Fitting a nanobody to a GNAT family acetyltransferase

This site on a GNAT family acetyltransferase poses a problem of mixed chemistry. Aromatic and aliphatic side chains lie among acidic ones, along with backbone groups available for hydrogen bonding. A binder has to cover the greasy parts without leaving polar groups buried and unpaired. All structures and changes in binding described here were computed, not measured.

The target: MMSEIEYKEIHEFTKEDLQDLFLSVEWSSGHFPEKLQIAMRNFETVISAWDGDKLVGMICAMDDGIMTAYVHYLLVRPEYQDKGIGKELVLRVKEIYKDYLRIVVVGYDEEIGFYENCGFEKADDASPLFITDLWT

The starting nanobody: QVQLQESGGGLVQAGGSLRLSCAASGTTFSSNPWGWYRQAPGKQREWVAGISTSGSTYYADFVKGRFTISRDNAKNTVFLQMNSLKPEDTAVYYCNREITFPYTGTRPWGKGTQVTVSS

Here is the predicted structure of the unmutated complex.
């Protein structure tokens, strides 16, 4: 029964919790739960959503301490989507970074409406550029 | 909007082979990693195999060398070659884009393609 979602600002997670959450949304990083543990310890901001002992969502950001925050992980377990958890995670990050010059995310085109509803604006004349295999 | 159409399933005897195909549209196929998943009756959907944008391949442990994932970027298609099929491989098979950036909405899925392996 989902009655109350608890939000935590912790950096320590089990490999099992991270893998279960990431693979629930088909995020390839879930294939590397040991690396995810290291990443969670190193992100400046990690906010996780919990239904009792079950990890149901999270948002993670890197920052430079003063000007720019970059959100890389934002995900919500499918059974818990469309219940406001994703928006709540973003709002908590926005409060933490309210005095920063910018919060940046790279999102899929079909998700732009969600981010705009959270207050982001799509860049018109800039593109993300990668050196990656786009596997994780 | 991503649209996915799986094909190539069928009925096959144990030890047999099938080749699945998945045509994808509504996204830049070559710029994304792709995966195959399966769901047997009464079970959760489980990951089977993945292929990166450069063609690196990854497999669930139960595959044990029996399946090969591949992609043809010119045809916007990902394939799963399944050899040495076992009755426990019976499931509906699905493809999807693997997520590597934030995604908070409902993931699109195709209708899948049924694979049935008789003993």
């Amino acid at each position: 029964m989902m009655s109350e979602i608890e939000y935590k600002e912790i950096h320590e997670f089990t490999k099992e919790d991270l893998q279960d959450l990431f693979l629930s949304v088909e995020w390839s990083s879930g294939h590397f739960p040991e690396k995810l543990q290291i990443a969670m310890r190193n992100f400046e901001t990690v906010i996780s959503a919990w239904d009792g002992d079950k990890l149901v969502g999270m948002i993670c950001a890197m920052d430079d301490g003063i000007m720019t925050a970059y959100v890389h992980y934002l995900l919500v377990r499918p059974e818990y989507q469309d219940k406001g958890i994703g928006k709540e995670l973003v709002l908590r990050v926005k409060e933490i970074y309210k005095d920063y010059l910018r919060i940046v995310v790279v999102g899929y085109d079909e998700e732009i409406g969600f981010y705009e509803n959270c207050g982001f604006e799509k860049a018109d004349d800039a593109s993300p550029l990668f050196i990656t295999d786009l596997w994780t | 909007q991503v649209q996915l159409q799986e094909s190539g399933g069928g009925l096959v005897q144990a030890g047999g082979s099938l080749r699945l195909s998945c045509a994808a549209s509504g996204t830049t196929f070559s710029s994304n990693p792709w995966g195959w998943y399966r769901q047997a009756p009464g079970k959760q959907r489980e990951w089977v195999a993945g292929i990166s944008t450069s063609g690196s391949t990854y497999y669930a442990d139960f595959v044990k060398g029996r399946f090969t994932i591949s992609r043809d970027n010119a045809k916007n298609t990902v394939f799963l070659q399944m050899n040495s099929l076992k009755p426990e491989d019976t499931a509906v098979y699905y493809c999807n884009r693997e997520i590597t950036f934030p995604y908070t909405g409902t993931r699109p899925w195709g209708k899948g393609t049924q694979v049935t392996v008789s003993s």

Residues are numbered sequentially along each chain, not by an antibody scheme. In the starting model, the binder's CDR3 loop ran from the target's W27 and Y108 across to its L74 and F114, while CDR1 and CDR2 met the target's tail around D133 and W135. Each mutant was made from the running best and compared with it.

1. I99->P + T100->L in the binder was expected to lower affinity for the target. The binder's I99 had made backbone hydrogen bonds to the target's E26, W27 and S28, and T100 had lain against its W135 and T136. The mutant could not be placed reliably. Proline lacks a backbone NH and leucine lacks a hydroxyl, so either could have disturbed the loop. The starting design stayed.

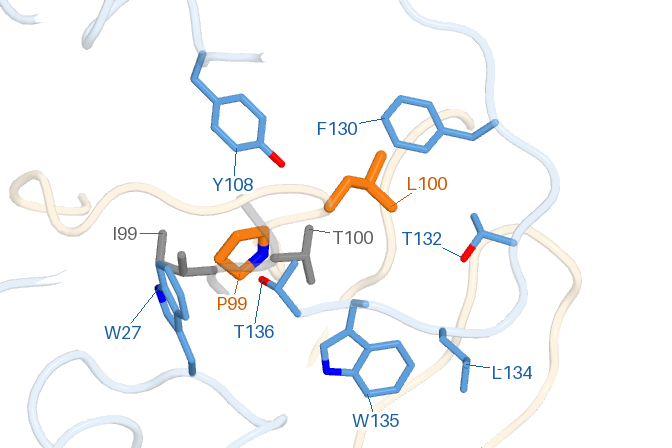
I99->P + T100->L, with old side chains in gray, new ones in orange and target residues, including W27, Y108 and W135, in blue. These views use one predicted model apiece and draw its polar contacts as dashes; the text goes by what most predictions agree on, which may be fewer bonds.

2. Swapping in Y58->I + R107->Y was predicted to leave the binder a much weaker partner. Its Y58 had rested on the target's W135, and R107 had formed a salt bridge with the target's E26 and a hydrogen bond to the V25 backbone. No trustworthy binding geometry emerged, so the cost could not be divided between the lost ring and the lost charge. The pair was dropped.

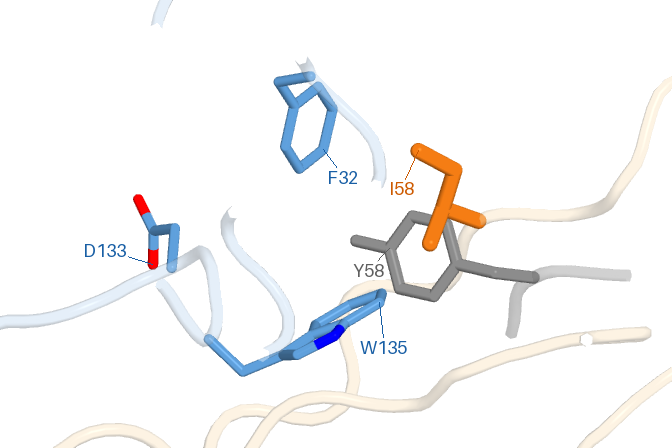
Y58->I beside the target's F32, D133 and W135.

3. With P102->A + T104->Y, the binder's modelled hold on the target tightened. Proline 102 had only nestled against the target's W27, H72 and L74, whereas alanine, which has a backbone NH, formed a backbone hydrogen bond with H72. Tyrosine 104 kept threonine's contacts with the target's L74 and F114, reached further to V76 and G86, and hydrogen bonded to the D82 backbone. Either better backbone pairing or fuller packing could explain the gain. This became the running best.

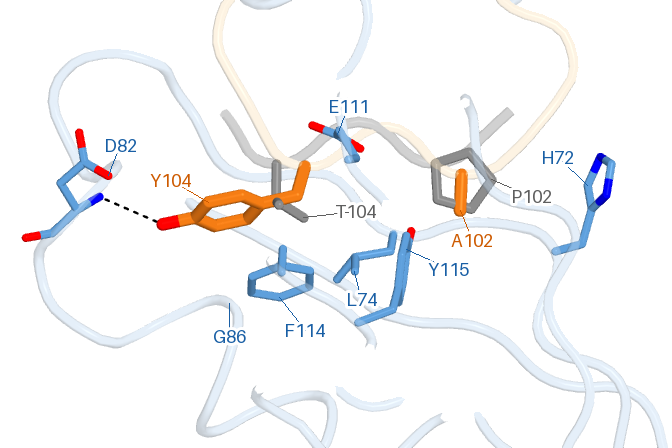
P102->A + T104->Y among the target's H72, L74, D82, G86 and F114.

4. For S54->F + I99->L, predicted affinity remained about level with the running best. Phenylalanine 54 traded serine's hydrogen bonds to the target's D133 for contact with its T132. Leucine 99 touched the target's W27 and Y108 just as isoleucine had. Both may have been tolerated, or their effects may have cancelled. Neither was kept from this mutant.

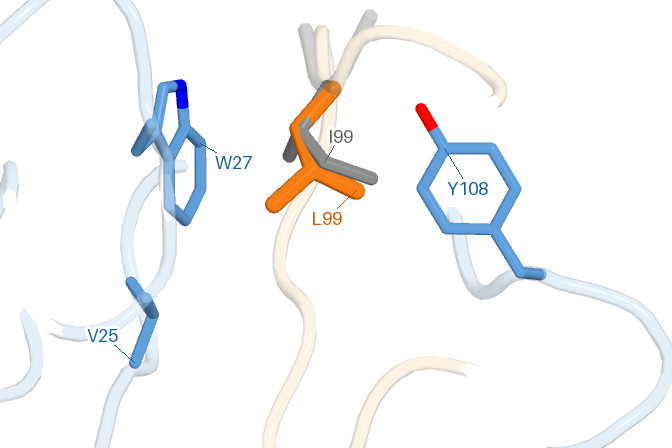
I99->L near the target's V25, W27 and Y108.

5. Y104->I in the binder was expected to raise affinity. Isoleucine gave up tyrosine's hydrogen bonds to the target's Q81 and D82, but kept its contacts with L74 and F114, added packing against L75 and E111, and retained the backbone bond to E111. This largely nonpolar pocket seemed to suit a compact, branched hydrocarbon better than a long polar ring. I104 joined A102 in the running best.

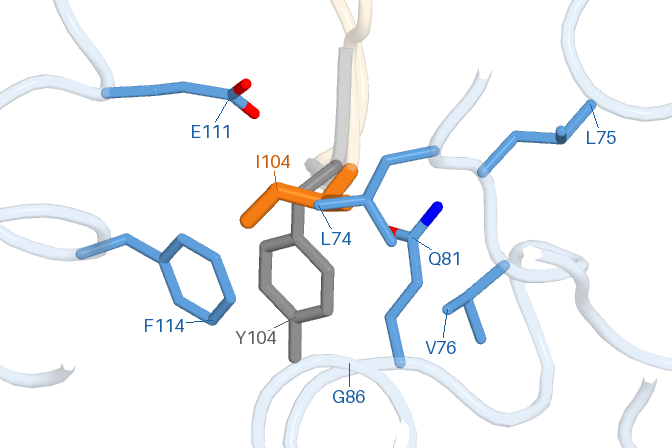
Y104->I among the target's L74, L75, V76, E111 and F114.

6. Swapping in P33->N + Y103->F gave a far weaker binder in the prediction. Asparagine 33 stayed against the target's W135 and added a hydrogen bond to its backbone. Phenylalanine 103 still met the target's Y108 and E111 but, without a hydroxyl, lost the hydrogen bond to E110. That loss may have mattered, as may the loss of proline's rigidity in CDR1. Both were discarded.

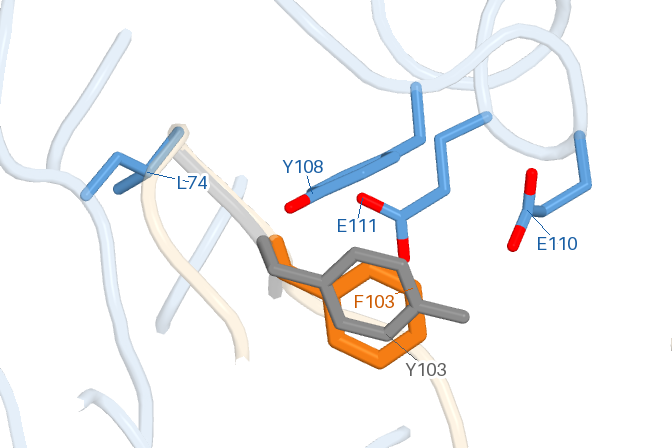
Y103->F with the target's L74, Y108, E110 and E111.

7. With T100->V + F101->P, the predicted hold loosened sharply. The binder's T100 had hydrogen bonded to the target's W135 backbone, and F101 had covered the target's V106, Y108 and F130. The mutant found no dependable position on the target. Proline would both remove a large ring from that hydrophobic patch and constrain the loop. The running best stood.

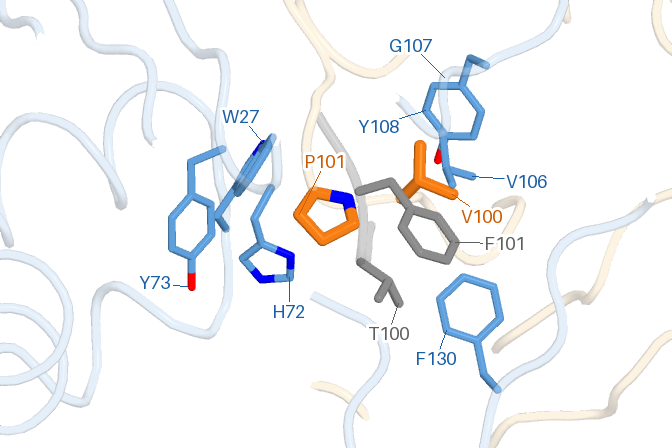
T100->V + F101->P near the target's H72, V106, Y108 and F130.

8. For T100->V alone, computed affinity fell below the running best. Valine kept the backbone bond to the target's Y108 but lost the bond to H72 and both the hydrogen bond and the packing with W135. Since valine is nearly threonine's shape, the hydroxyl was probably what counted. The drop was smaller than in the previous mutant, implying that F101->P had added damage of its own. T100 stayed.

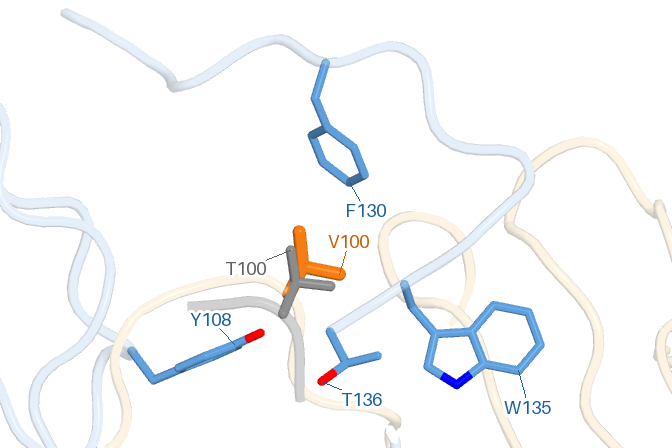
T100->V beside the target's Y108, W135 and T136.

9. S52->D in the binder was expected to lower affinity greatly. Aspartate lay against the target's W135 just as serine had, so the contacts did not explain the drop. Repulsion from the target's nearby D133, or the cost of partly burying a charge, was a plausible cause. Serine was retained.

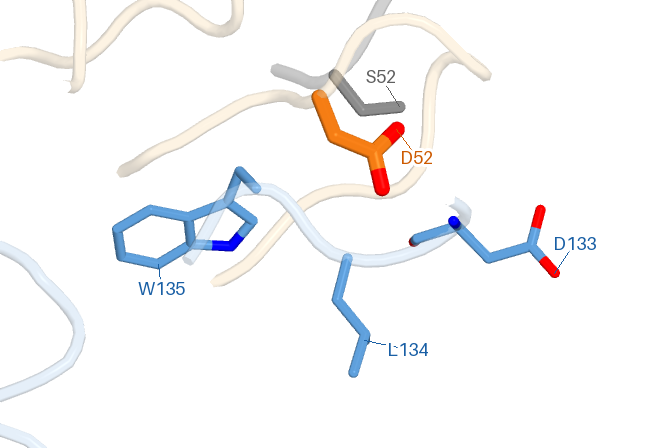
S52->D next to the target's D133, L134 and W135.

10. Swapping in I99->L + T106->Q was predicted to make the binder stronger. Leucine 99 kept the packing on the target's W27 and Y108 and formed a backbone bond to W27. Glutamine 106 preserved threonine's hydrogen bonds to the target's Q81, packed against it, and reached the backbone of the target's P78. The longer amide was an appealing explanation, since leucine had appeared in a neutral pair earlier, but neither was tested alone. Both entered the running best.

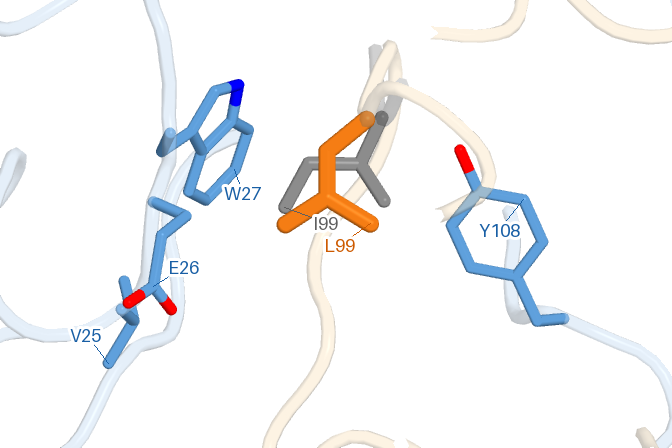
I99->L with the target's V25, E26, W27 and Y108.

11. With Y58->R + R107->K, the modelled hold became much looser. Arginine 58 still touched the target's W135 but lost tyrosine's contact with L134 and its hydrogen bond to the D133 backbone. Lysine 107 kept the bond to the target's V25 backbone and gained a salt bridge with E26. Extra positive charge facing an acidic target evidently did not guarantee a gain, and the pair was set aside.

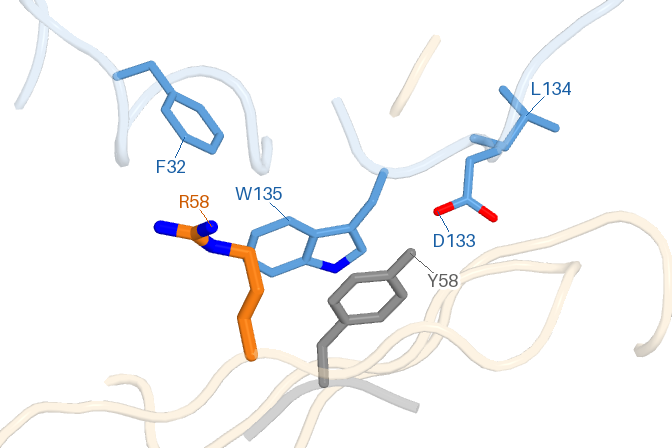
Y58->R near the target's D133, L134 and W135.

12. For F101->Y + G105->P, predicted affinity was greatly diminished. The binder's F101 had sat on the target's V106, Y108 and F130, and G105 had made a backbone bond to the target's E111. The mutant's placement was too uncertain to interpret. A hydroxyl might fit poorly on that greasy patch, and proline cannot donate a backbone hydrogen bond or bend as glycine does. Neither was carried forward.

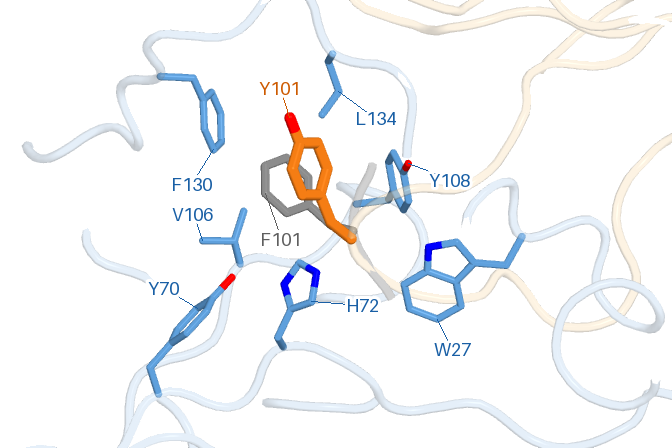
F101->Y among the target's W27, V106, Y108 and F130.

13. L99->P + Q106->E in the binder was expected to reduce affinity severely. Proline 99 stayed on the target's W27 but lost leucine's contact with Y108. Glutamate 106 only grazed the target's Q81, and glutamine's hydrogen bonds to Q81 and P78 were gone. A carboxylate cannot donate to a backbone carbonyl as an amide can, which may account for part of the loss. The running best was unchanged.

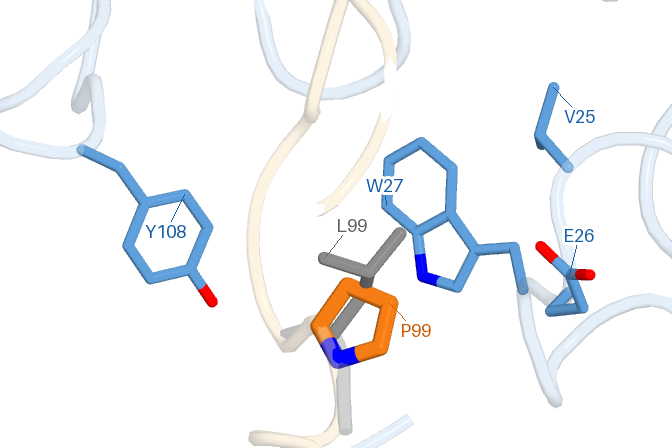
L99->P beside the target's E26, W27 and Y108.

14. Swapping in T100->E + F101->R left a weaker binder by prediction. Glutamate 100 lost threonine's contacts with the target's W135 and lay against L134 and T136 instead. Arginine 101 still touched the target's V106 and Y108, even hydrogen bonding to the V106 backbone, but no longer met F130. Charged side chains seemed a poor trade in these mostly nonpolar surroundings, and both were dropped.

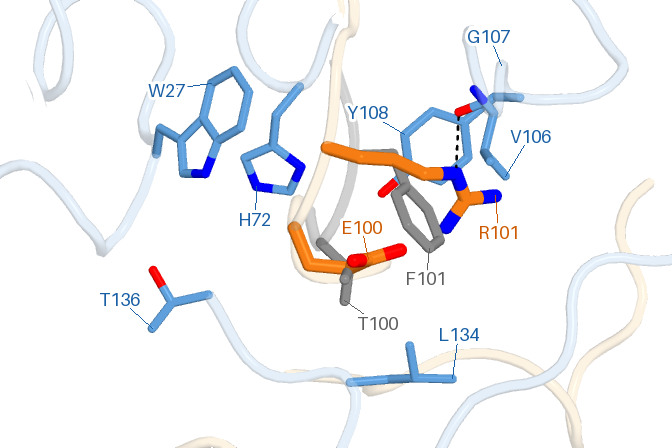
T100->E + F101->R with the target's V106, Y108, L134 and T136.

15. With Y58->N, the computed hold loosened. Asparagine kept contact with the target's W135 but lost tyrosine's packing on L134 and its bond to the D133 backbone. New hydrogen bonds from the binder's S54 and S56 to D133 did not compensate. Tyrosine's combination of a broad ring and a hydroxyl was probably its advantage, consistent with the earlier mutants carrying isoleucine or arginine here. Y58 stayed.

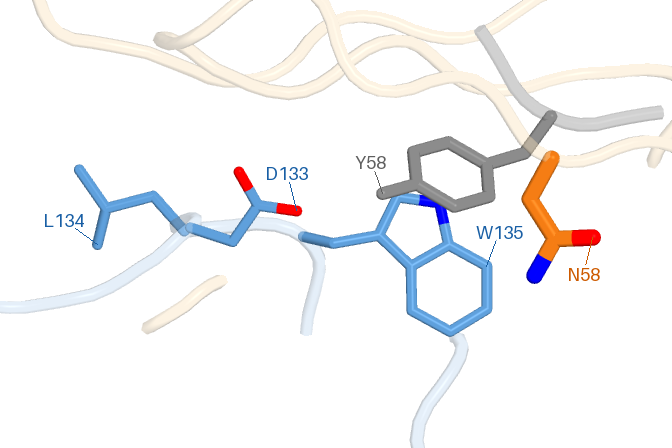
Y58->N beside the target's D133, L134 and W135.

16. For S52->A + Y103->E, predicted affinity fell far below the running best. The binder's S52 had touched the target's W135, while Y103 had lain against the target's Y108, E110 and E111 and hydrogen bonded to E110. No reliable complex was obtained. Putting a glutamate beside two others was the likelier problem, though alanine's share was unknown. The pair was not kept.

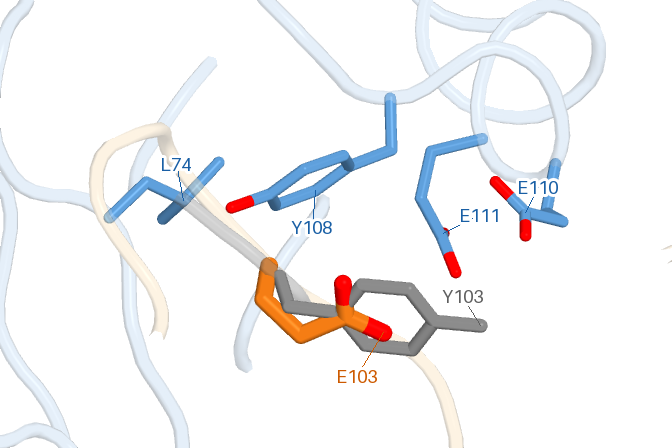
Y103->E near the target's Y108, E110 and E111.

The best design overall was mutant 10, which differed from the start by I99->L + P102->A + T104->I + T106->Q. It was predicted to bind far better than the starting nanobody, with moderate confidence in its modelled interface.

The final sequence: QVQLQESGGGLVQAGGSLRLSCAASGTTFSSNPWGWYRQAPGKQREWVAGISTSGSTYYADFVKGRFTISRDNAKNTVFLQMNSLKPEDTAVYYCNRELTFAYIGQRPWGKGTQVTVSS

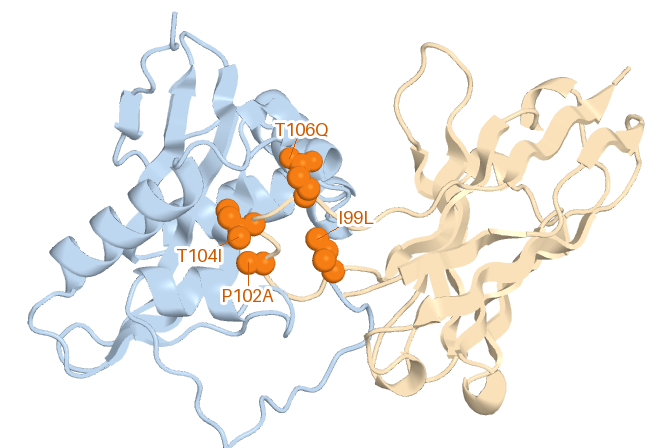
The whole final complex, with the target in pale blue, the binder in pale orange and the side chains that differ from the start as orange spheres.

The predictions favored a CDR3 that combined nonpolar packing with well-placed hydrogen bonds. The packing came from leucine or isoleucine at binder position 99 against the target's W27 and Y108, phenylalanine at 101 over its V106 and F130, and isoleucine at 104 in the pocket by its L74 and F114. The hydrogen bonds came from the binder's T100 to the target's W135 backbone, Y103 to the target's E110, and Q106 to the target's P78 and Q81, with a small alanine at 102 and a flexible glycine at 105 in between. In CDR2, they favored tyrosine at 58 and a neutral serine at 52, both against the target's tail.

They disfavored acidic residues at binder positions 52, 100, 103 and 106, new prolines at 99, 101 and 105, and removal of the hydroxyl at 100 or 103. The firmest evidence concerned positions 52, 58, 100 and 104, which were changed singly. The other preferences were inferred from paired mutations.